# Fitting a nanobody to parvalbumin

The surface that our nanobody covered on parvalbumin, a small calcium-binding protein of jawed vertebrates, had two main parts. One was a helix displaying small alanines among a methionine and charged residues. Beside it lay a polar loop leading into another helix.

The target's sequence: MAITDFLAASDITSAINACQAKDSFSPKTFFATVGLSKKSPPEIEKVFRILDQDKSGFIEQDELQLFLQNFSKGARTLTAAETRAFMMAGDMDGDGKIGWEEFSNLVNSS

The starting nanobody: EVQLVESGGGLVQPGGSLTLSCAASGFKDRFLLWAWYRQAPGKKRELVAGIWHNHVTYYMDSVKGRFTISRDNAKNSVYLQMNSLRAEDTAVYYCAAVGNFHHASFYWGQGTLVTVSS

Structure prediction before any mutation:
Amino acid sequence: MAITDFLAASDITSAINACQAKDSFSPKTFFATVGLSKKSPPEIEKVFRILDQDKSGFIEQDELQLFLQNFSKGARTLTAAETRAFMMAGDMDGDGKIGWEEFSNLVNSS
Amino acid sequence: EVQLVESGGGLVQPGGSLTLSCAASGFKDRFLLWAWYRQAPGKKRELVAGIWHNHVTYYMDSVKGRFTISRDNAKNSVYLQMNSLRAEDTAVYYCAAVGNFHHASFYWGQGTLVTVSS
């Protein structure tokens, strides 16, 4: 099951293009542009499970660094600063991981 | 050496307002992300608000509509305007920041106490 089963290719292209520059990425803007913030909770969870590549139940720093590549294979890696900021924004209790509830809150927060 | 220094904490009555400030020294570039955390005695530290380099903000649910985060890149500072304060907002408030791709460190302030009590 691929992310393109849930998200329009044009939205993915727009979201990737909007954050091509180093340090231009922010999660809230990306989730809105890619169309994920408009999806139902079950659809958001399916995307979370795709991002959780080692099936640990959590998105970890190594997986976050490659975040954009889950949406487009040619996309850049996140910078170390972007990865830290993403983890900081998503990791509510400071355990160094983003669980499903934390991911869902990050997608839907305003 | 990068240092974050908070100010503006104090004692305030319920329904009152405070403005917290945090200034960075030793960092000449912009931070990717500023954030405010808080920790009440015996509780886990929690993220209160954040503001990204593009001024996109986020807030924990219990402070939405009452707290406003802002940043001044020229002064390398972040602010938290806290209105309609409640007893449950009592905590030590910490500013935090993430650098940029040249200096991708996490920076943490010493904290400032906010007490909301009649």
């Amino acid at each position: 099951m691929a992310i393109t089963d849930f998200l329009a290719a044009s939205d993915i292209t727009s979201a990737i293009n909007a954050c091509q520059a180093k340090d231009s990425f922010s999660p809230k803007t990306f989730f809105a542009t890619v169309g994920l913030s408009k999806k139902s909770p079950p659809e958001i969870e399916k995307v979370f499970r795709i991002l959780d590549q080692d099936k640990s139940g959590f998105i970890e720093q190594d997986e976050l660094q490659l975040f954009l590549q889950n949406f487009s294979k040619g996309a850049r890696t996140l910078t170390a600063a972007e990865t830290r900021a993403f983890m900081m924004a998503g990791d509510m209790d400071g355990d160094g991981k983003i669980g499903w509830e934390e991911f869902s809150n990050l997608v839907n927060s305003s | 050496e990068v240092q974050l220094v908070e100010s503006g904490g104090g004692l305030v009555q319920p329904g009152g307002s405070l403005t917290l400030s945090c200034a960075a020294s030793g960092f000449k570039d912009r931070f990717l992300l500023w954030a405010w955390y808080r920790q009440a005695p015996g509780k886990k530290r929690e993220l209160v608000a954040g503001i990204w380099h593009n001024h996109v903000t986020y807030y924990m649910d219990s402070v939405k509509g009452r707290f406003t985060i802002s940043r001044d890149n020229a002064k390398n500072s972040v602010y938290l305007q806290m209105n309609s304060l409640r007893a449950e907002d009592t905590a030590v408030y910490y500013c935090a920041a993430v650098g940029n791709f040249h200096h991708a460190s996490f920076y943490w302030g010493q904290g400032t106490l906010v007490t909301v009590s009649s």

Every structure and binding effect described here was computed, and none was measured. Residues are numbered sequentially along each chain, without an antibody scheme.

At the start, the binder's CDR1 and CDR3 lay mainly along the target helix bearing A81, R84, A85 and M88, while CDR2 faced the target's D23 to K28. Each candidate was made from the best design so far, which I will call the template.

## 1. W52→F and V56→T

We began in CDR2 with W52→F and V56→T, and the candidate was predicted to bind more tightly. Phenylalanine kept tryptophan's contacts with target S26, P27 and A85 and added A89, while threonine, like valine, rested against target K28. The smaller ring may have settled better between the helices, though neither substitution was tested alone. Both entered the template.

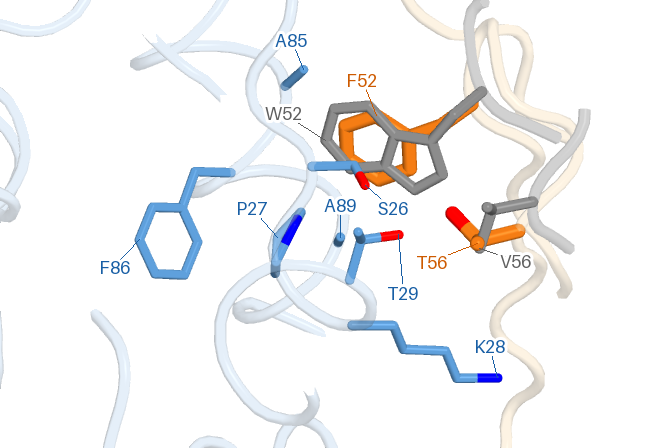
W52→F and V56→T, with old side chains in gray, new ones in orange, and target residues including P27, K28, A85 and A89 in blue. Dashes in these pictures mark polar contacts in a single prediction; the text counts only contacts that most of the models share.

## 2. T57→S and G99→W

T57→S in CDR2 and G99→W in CDR3 came out far behind in the prediction. In the template, T57 hydrogen-bonded to target K28 through its backbone, and G99 grazed target A81. Serine could make the same backbone bond, so I suspect tryptophan's bulk, but the candidate could not be placed reliably on the target.

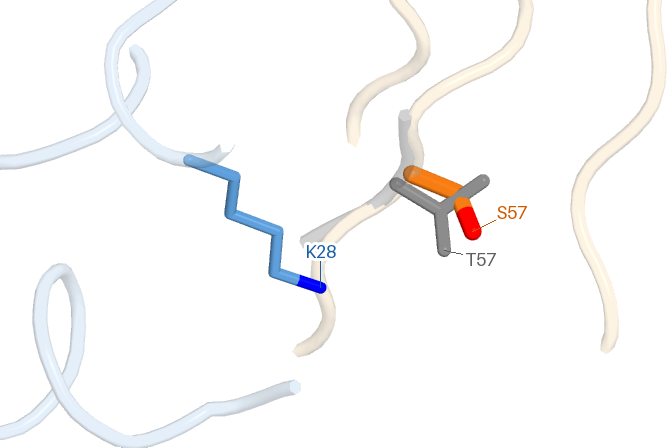
T57→S beside target K28, overlaid on the template's pose.

## 3. Y58→L and G99→D

Y58→L with G99→D was predicted to impair binding. The CDR2 tyrosine had touched target P27, K28, A89 and L106 and hydrogen-bonded to the K28 backbone, whereas leucine kept only A89. Aspartate at 99 remained at the fringe of target A81. Losing tyrosine's reach and hydroxyl was a plausible cause, and the template stood.

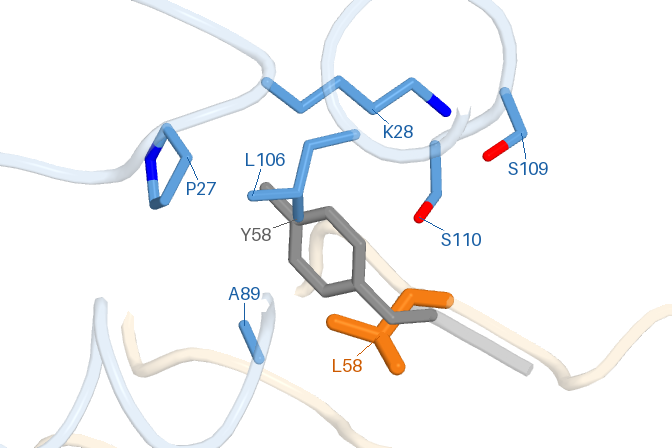
Y58→L among target P27, K28, A89 and L106.

## 4. L33→Y, F52→V and F101→K

With one substitution in each CDR, L33→Y, F52→V and F101→K, this candidate was far inferior by the score. L33 had met target A85 and M88, F52 had bridged the helices, and F101 had lain against target K22, D23 and T79. No dependable complex emerged, so I cannot divide the blame.

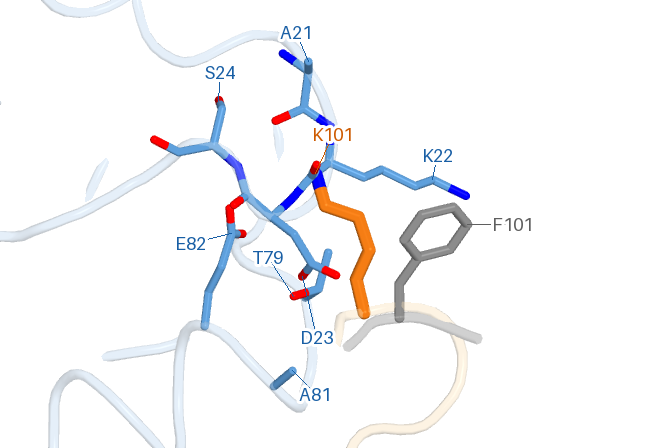
F101→K near target K22, D23 and T79, overlaid on the template's pose.

## 5. G99→S, A104→G and F106→E

The CDR3 substitutions G99→S, A104→G and F106→E came out ahead in the prediction. F106 had leaned on target R84 and M88, and glutamate instead formed a salt bridge with R84. S99 and G104 only brushed target A81, while nearby binder N100 gained a hydrogen bond to target D23. Pairing opposite charges probably helped, although the substitutions came as a set. All three were carried forward.

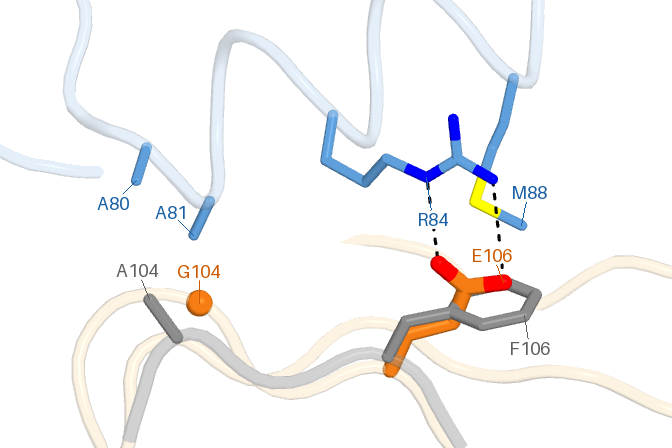
F106→E and A104→G with target A80, A81, R84 and M88.

## 6. N54→S and T56→Y

Back in CDR2, N54→S and T56→Y were predicted to be very harmful. N54 had hydrogen-bonded to target S26 and T29, and T56 had sat against target K28. Serine may have been too short for those bonds, or tyrosine too large for its place, but there was no trustworthy structure to check.

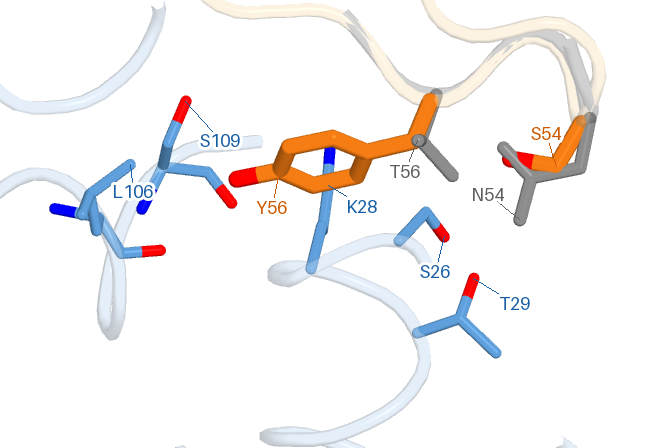
T56→Y and N54→S near target S26, K28 and T29, overlaid on the template's pose.

## 7. L32→K, T56→W and E106→Y

The candidate carrying L32→K, T56→W and E106→Y was predicted to bind much more weakly. L32 in CDR1 had contacted target D23, A81 and E82, an acidic neighborhood that might seem to invite lysine. However, tyrosine could not keep the salt bridge to target R84, and tryptophan added bulk beside target K28. The binder's placement was too uncertain to separate these effects.

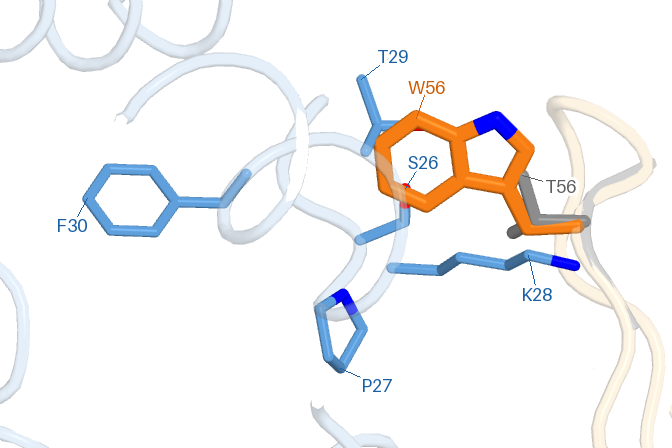
T56→W near target P27, K28 and T29, overlaid on the template's pose.

## 8. F52→W, H53→L and V98→M

Together, F52→W, H53→L and V98→M fell far behind in the prediction, with no settled arrangement on the target. H53 had hydrogen-bonded to the backbone of target S24 and F25, which leucine's side chain cannot do. V98 had fitted against target A81, R84 and M88. Tryptophan at 52 had been accommodated in the starting design, so it seemed unlikely to explain everything.

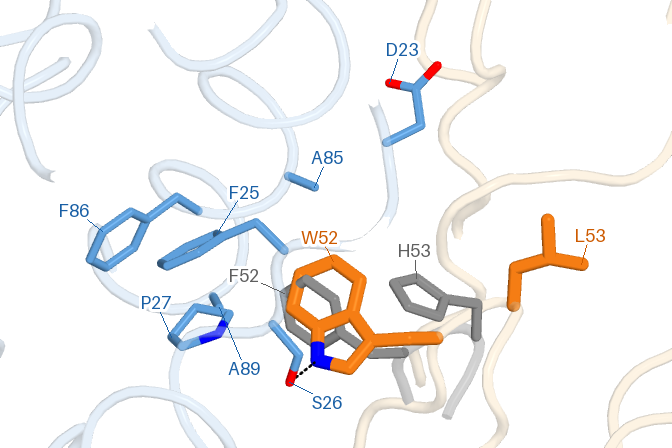
F52→W and H53→L with target F25, S26, P27 and A85.

## 9. L33→V, F52→H and Y58→V

Next, L33→V, F52→H and Y58→V were predicted to impair binding severely. Between them, the original residues had covered target P27, A85, M88, A89 and L106. Each replacement was smaller or more polar, so I infer a loss of hydrophobic contact, though the new interface could not be modelled with confidence.

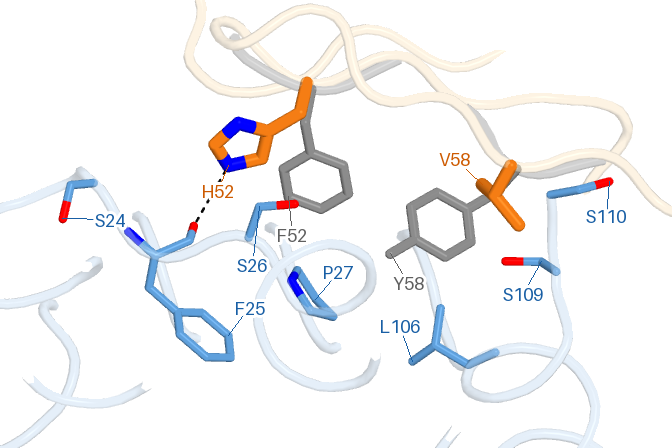
F52→H and Y58→V with target S26, P27 and L106.

## 10. A96→M, V98→L and S99→M

Enlarging CDR3 residues through A96→M, V98→L and S99→M gave a candidate far inferior by the score. V98 had already sat against the target helix, while A96 and S99 had skimmed target M88 and A81, respectively. Crowding was possible, but no reliable complex was available to show it.

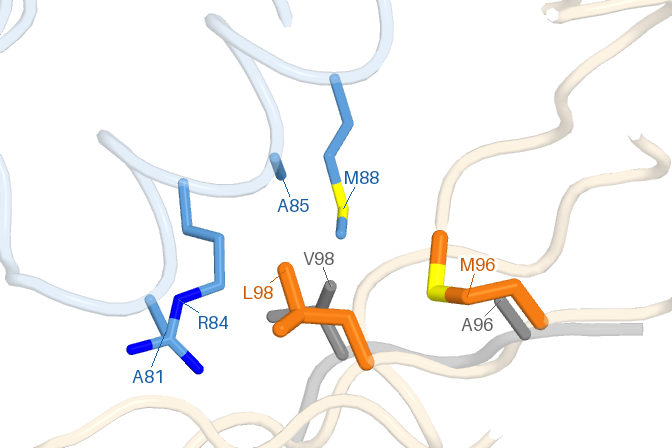
V98→L and A96→M facing target A81, R84, A85 and M88.

## 11. F52→V and G104→V

Much weaker binding was predicted for F52→V with G104→V. Valine at 52 probably could not span target P27 to A89 as the ring had. At 104, near target A81, it replaced a flexible glycine and may have strained CDR3. The new contacts remained undetermined.

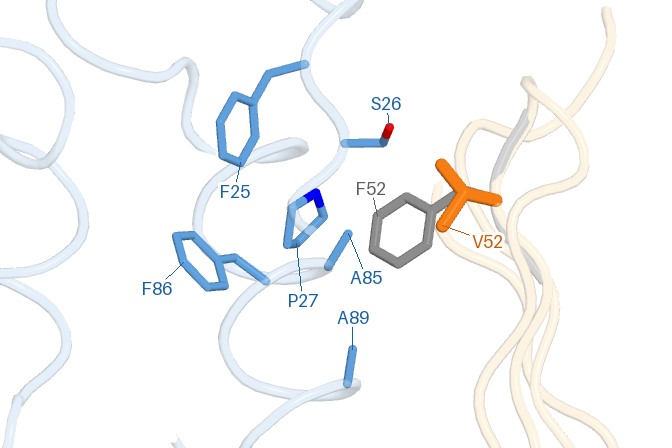
F52→V near target P27, A85 and A89, overlaid on the template's pose.

## 12. E106→N

On its own, E106→N was predicted to be very harmful. Asparagine still touched target R84, but the salt bridge was gone, and a new backbone hydrogen bond from binder G104 to R84 did not compensate. This isolated change suggested that glutamate's charge, perhaps with its longer reach, mattered more than contact alone. E106 stayed.

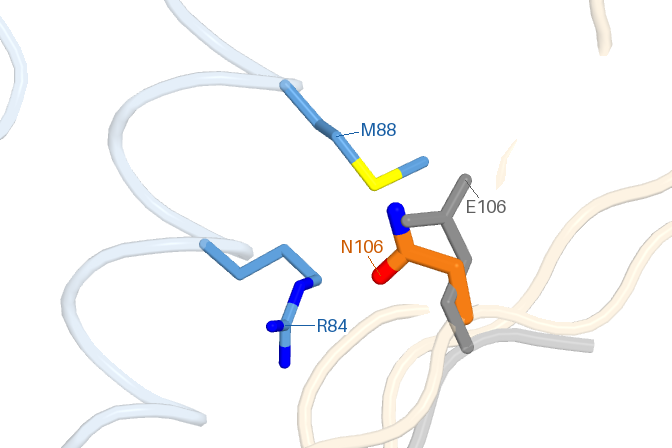
E106→N beside target R84 and M88.

## 13. F52→Y

The single substitution F52→Y came out behind in the prediction. Tyrosine kept the ring's contacts and added a hydrogen bond to the backbone of target A85. Elsewhere, however, binder H53 lost its bonds to the target's S24 and F25 backbone, and binder L33 lost target M88. Making room for the hydroxyl may have shifted the binder, costing more than the new bonding returned.

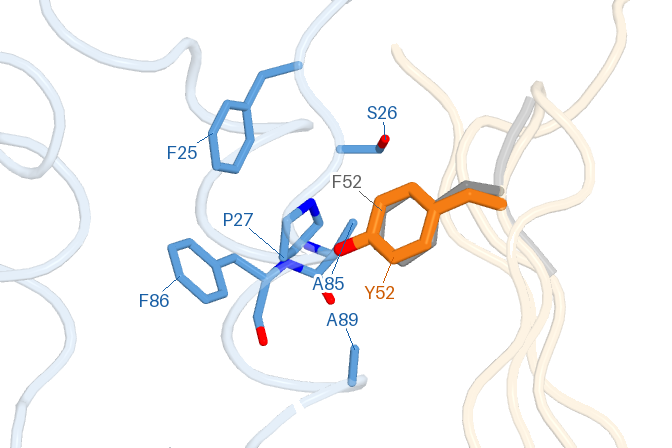
F52→Y among target S26, P27, A85 and A89.

## 14. V98→W

V98→W was predicted to weaken binding greatly. Valine had nestled against target A81, R84 and M88, and with tryptophan the binder found no convincing position. Since nothing else changed, the simplest inference was that this spot against the helix lacked room for so large a ring.

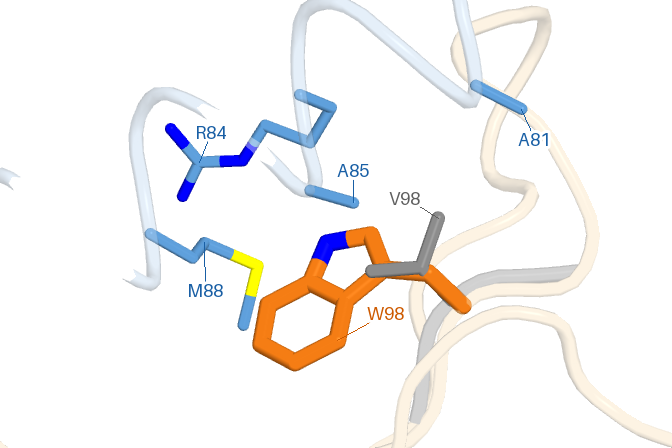
V98→W against target A81, R84, A85 and M88, overlaid on the template's pose.

## 15. F52→Y and H53→S

Pairing F52→Y with H53→S proved far inferior by the score. Histidine had lain against target S24 and bonded to that loop's backbone, which serine may have been too short to reach. The geometry was unresolved, but the larger setback than with F52→Y alone suggested that H53 contributed.

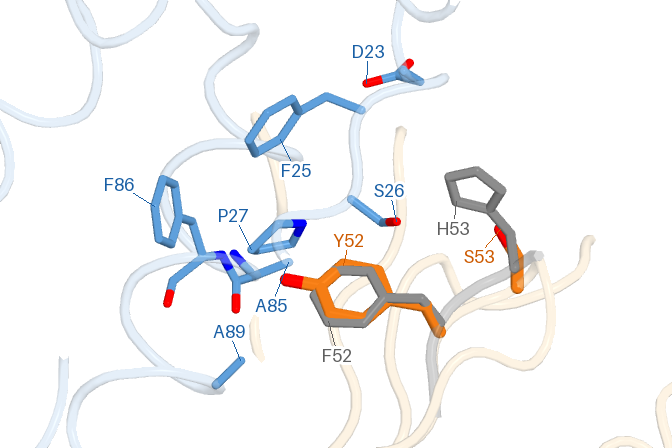
F52→Y and H53→S with target D23, F25, P27 and A85.

## 16. N54→H, Y59→N and N100→A

The prediction put N54→H, Y59→N and N100→A far behind the template. N54 had hydrogen-bonded to target S26 and T29, and N100 to target D23, while Y59 had no lasting target contact. Disrupted polar bonding was a reasonable guess, although the candidate yielded no credible interface to inspect.

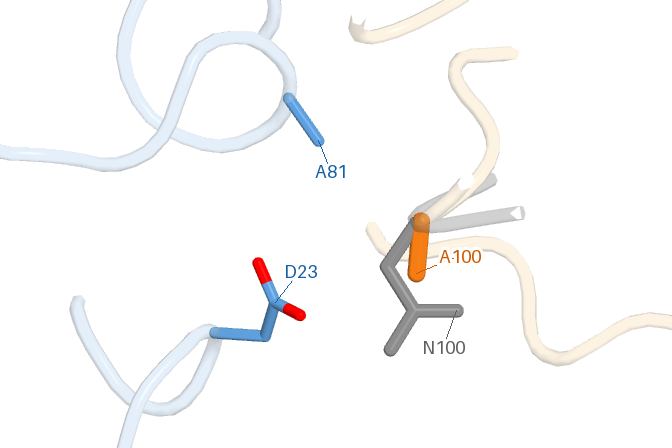
N100→A beside target D23 and A81.

## 17. L32→P, F52→Y and H53→S

L32→P, F52→Y and H53→S were predicted to impair binding heavily, leaving the binder's position in doubt. Proline replaced a leucine that had touched target D23, A81 and E82, and could have distorted CDR1. The other two substitutions had already fared very badly together, so we learned little about proline itself.

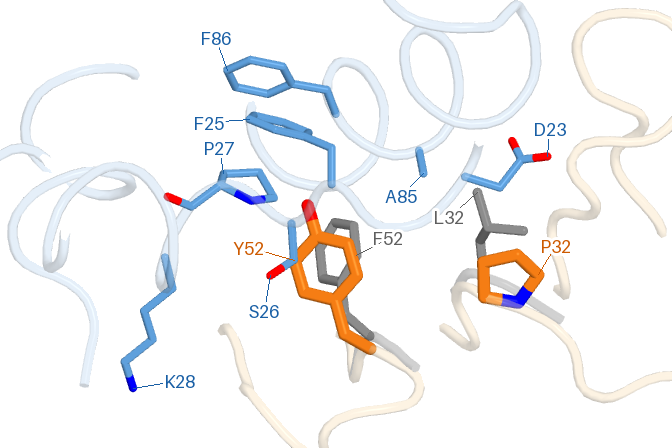
F52→Y and L32→P near target D23, P27 and A85, overlaid on the template's pose.

## 18. L33→F

L33→F in CDR1 was predicted to improve binding. Phenylalanine retained leucine's contacts with target A85 and M88 and extended to A89, although binder L32 lost touch with target D23. The short alanines probably left room for a broad, nonpolar ring to lie against the helix. The substitution was kept.

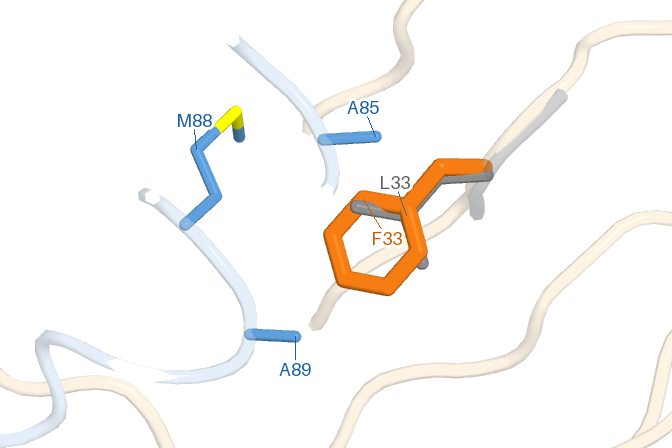
L33→F against target A85, M88 and A89.

## What this surface asked of a binder

Candidate 18 was the best overall, carrying L33→F, W52→F, V56→T, G99→S, A104→G and F106→E. It came out far ahead of the start in the prediction, and its interface was modelled with moderate confidence.

Its sequence: EVQLVESGGGLVQPGGSLTLSCAASGFKDRFLFWAWYRQAPGKKRELVAGIFHNHTTYYMDSVKGRFTISRDNAKNSVYLQMNSLRAEDTAVYYCAAVSNFHHGSEYWGQGTLVTVSS

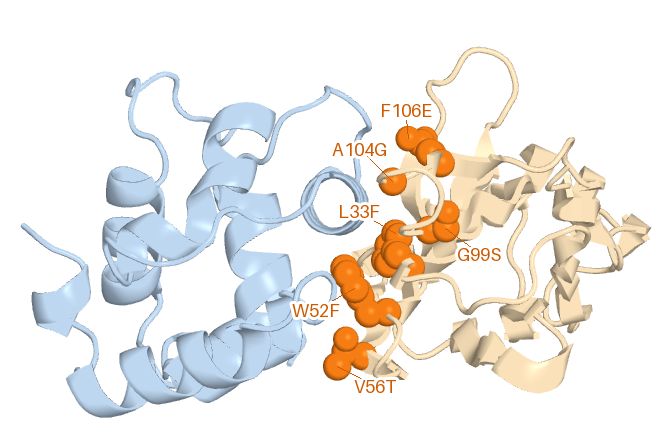
The whole final complex, with the target in pale blue, the binder in pale orange, and side chains that differ from the start as orange spheres.

So what should we take away? The predictions favored a hydrophobic center over target P27, A85, M88 and A89, with phenylalanines at binder positions 33 and 52 and a compact valine at 98. The binder's Y58 and its framework residues Y37 and L47 extended that cover.

Around this center, they favored matched polar partners. The clearest case was binder E106 opposite target R84. Binder N54 bonded to target S26 and T29, N100 bonded to target D23, and H53 met target S24, although those positions were only ever changed alongside others.

The best-supported things to avoid were tryptophan at 98, neutral asparagine at 106 and an added hydroxyl at 52. More tentatively, the predictions argued against shrinking the aromatics at 52 and 58 or placing bulky residues at 56 and 99. They favored nonpolar side chains sized to the alanine-rich helix, hydrogen bonds to the neighboring loop, and a negative charge facing the target's arginine.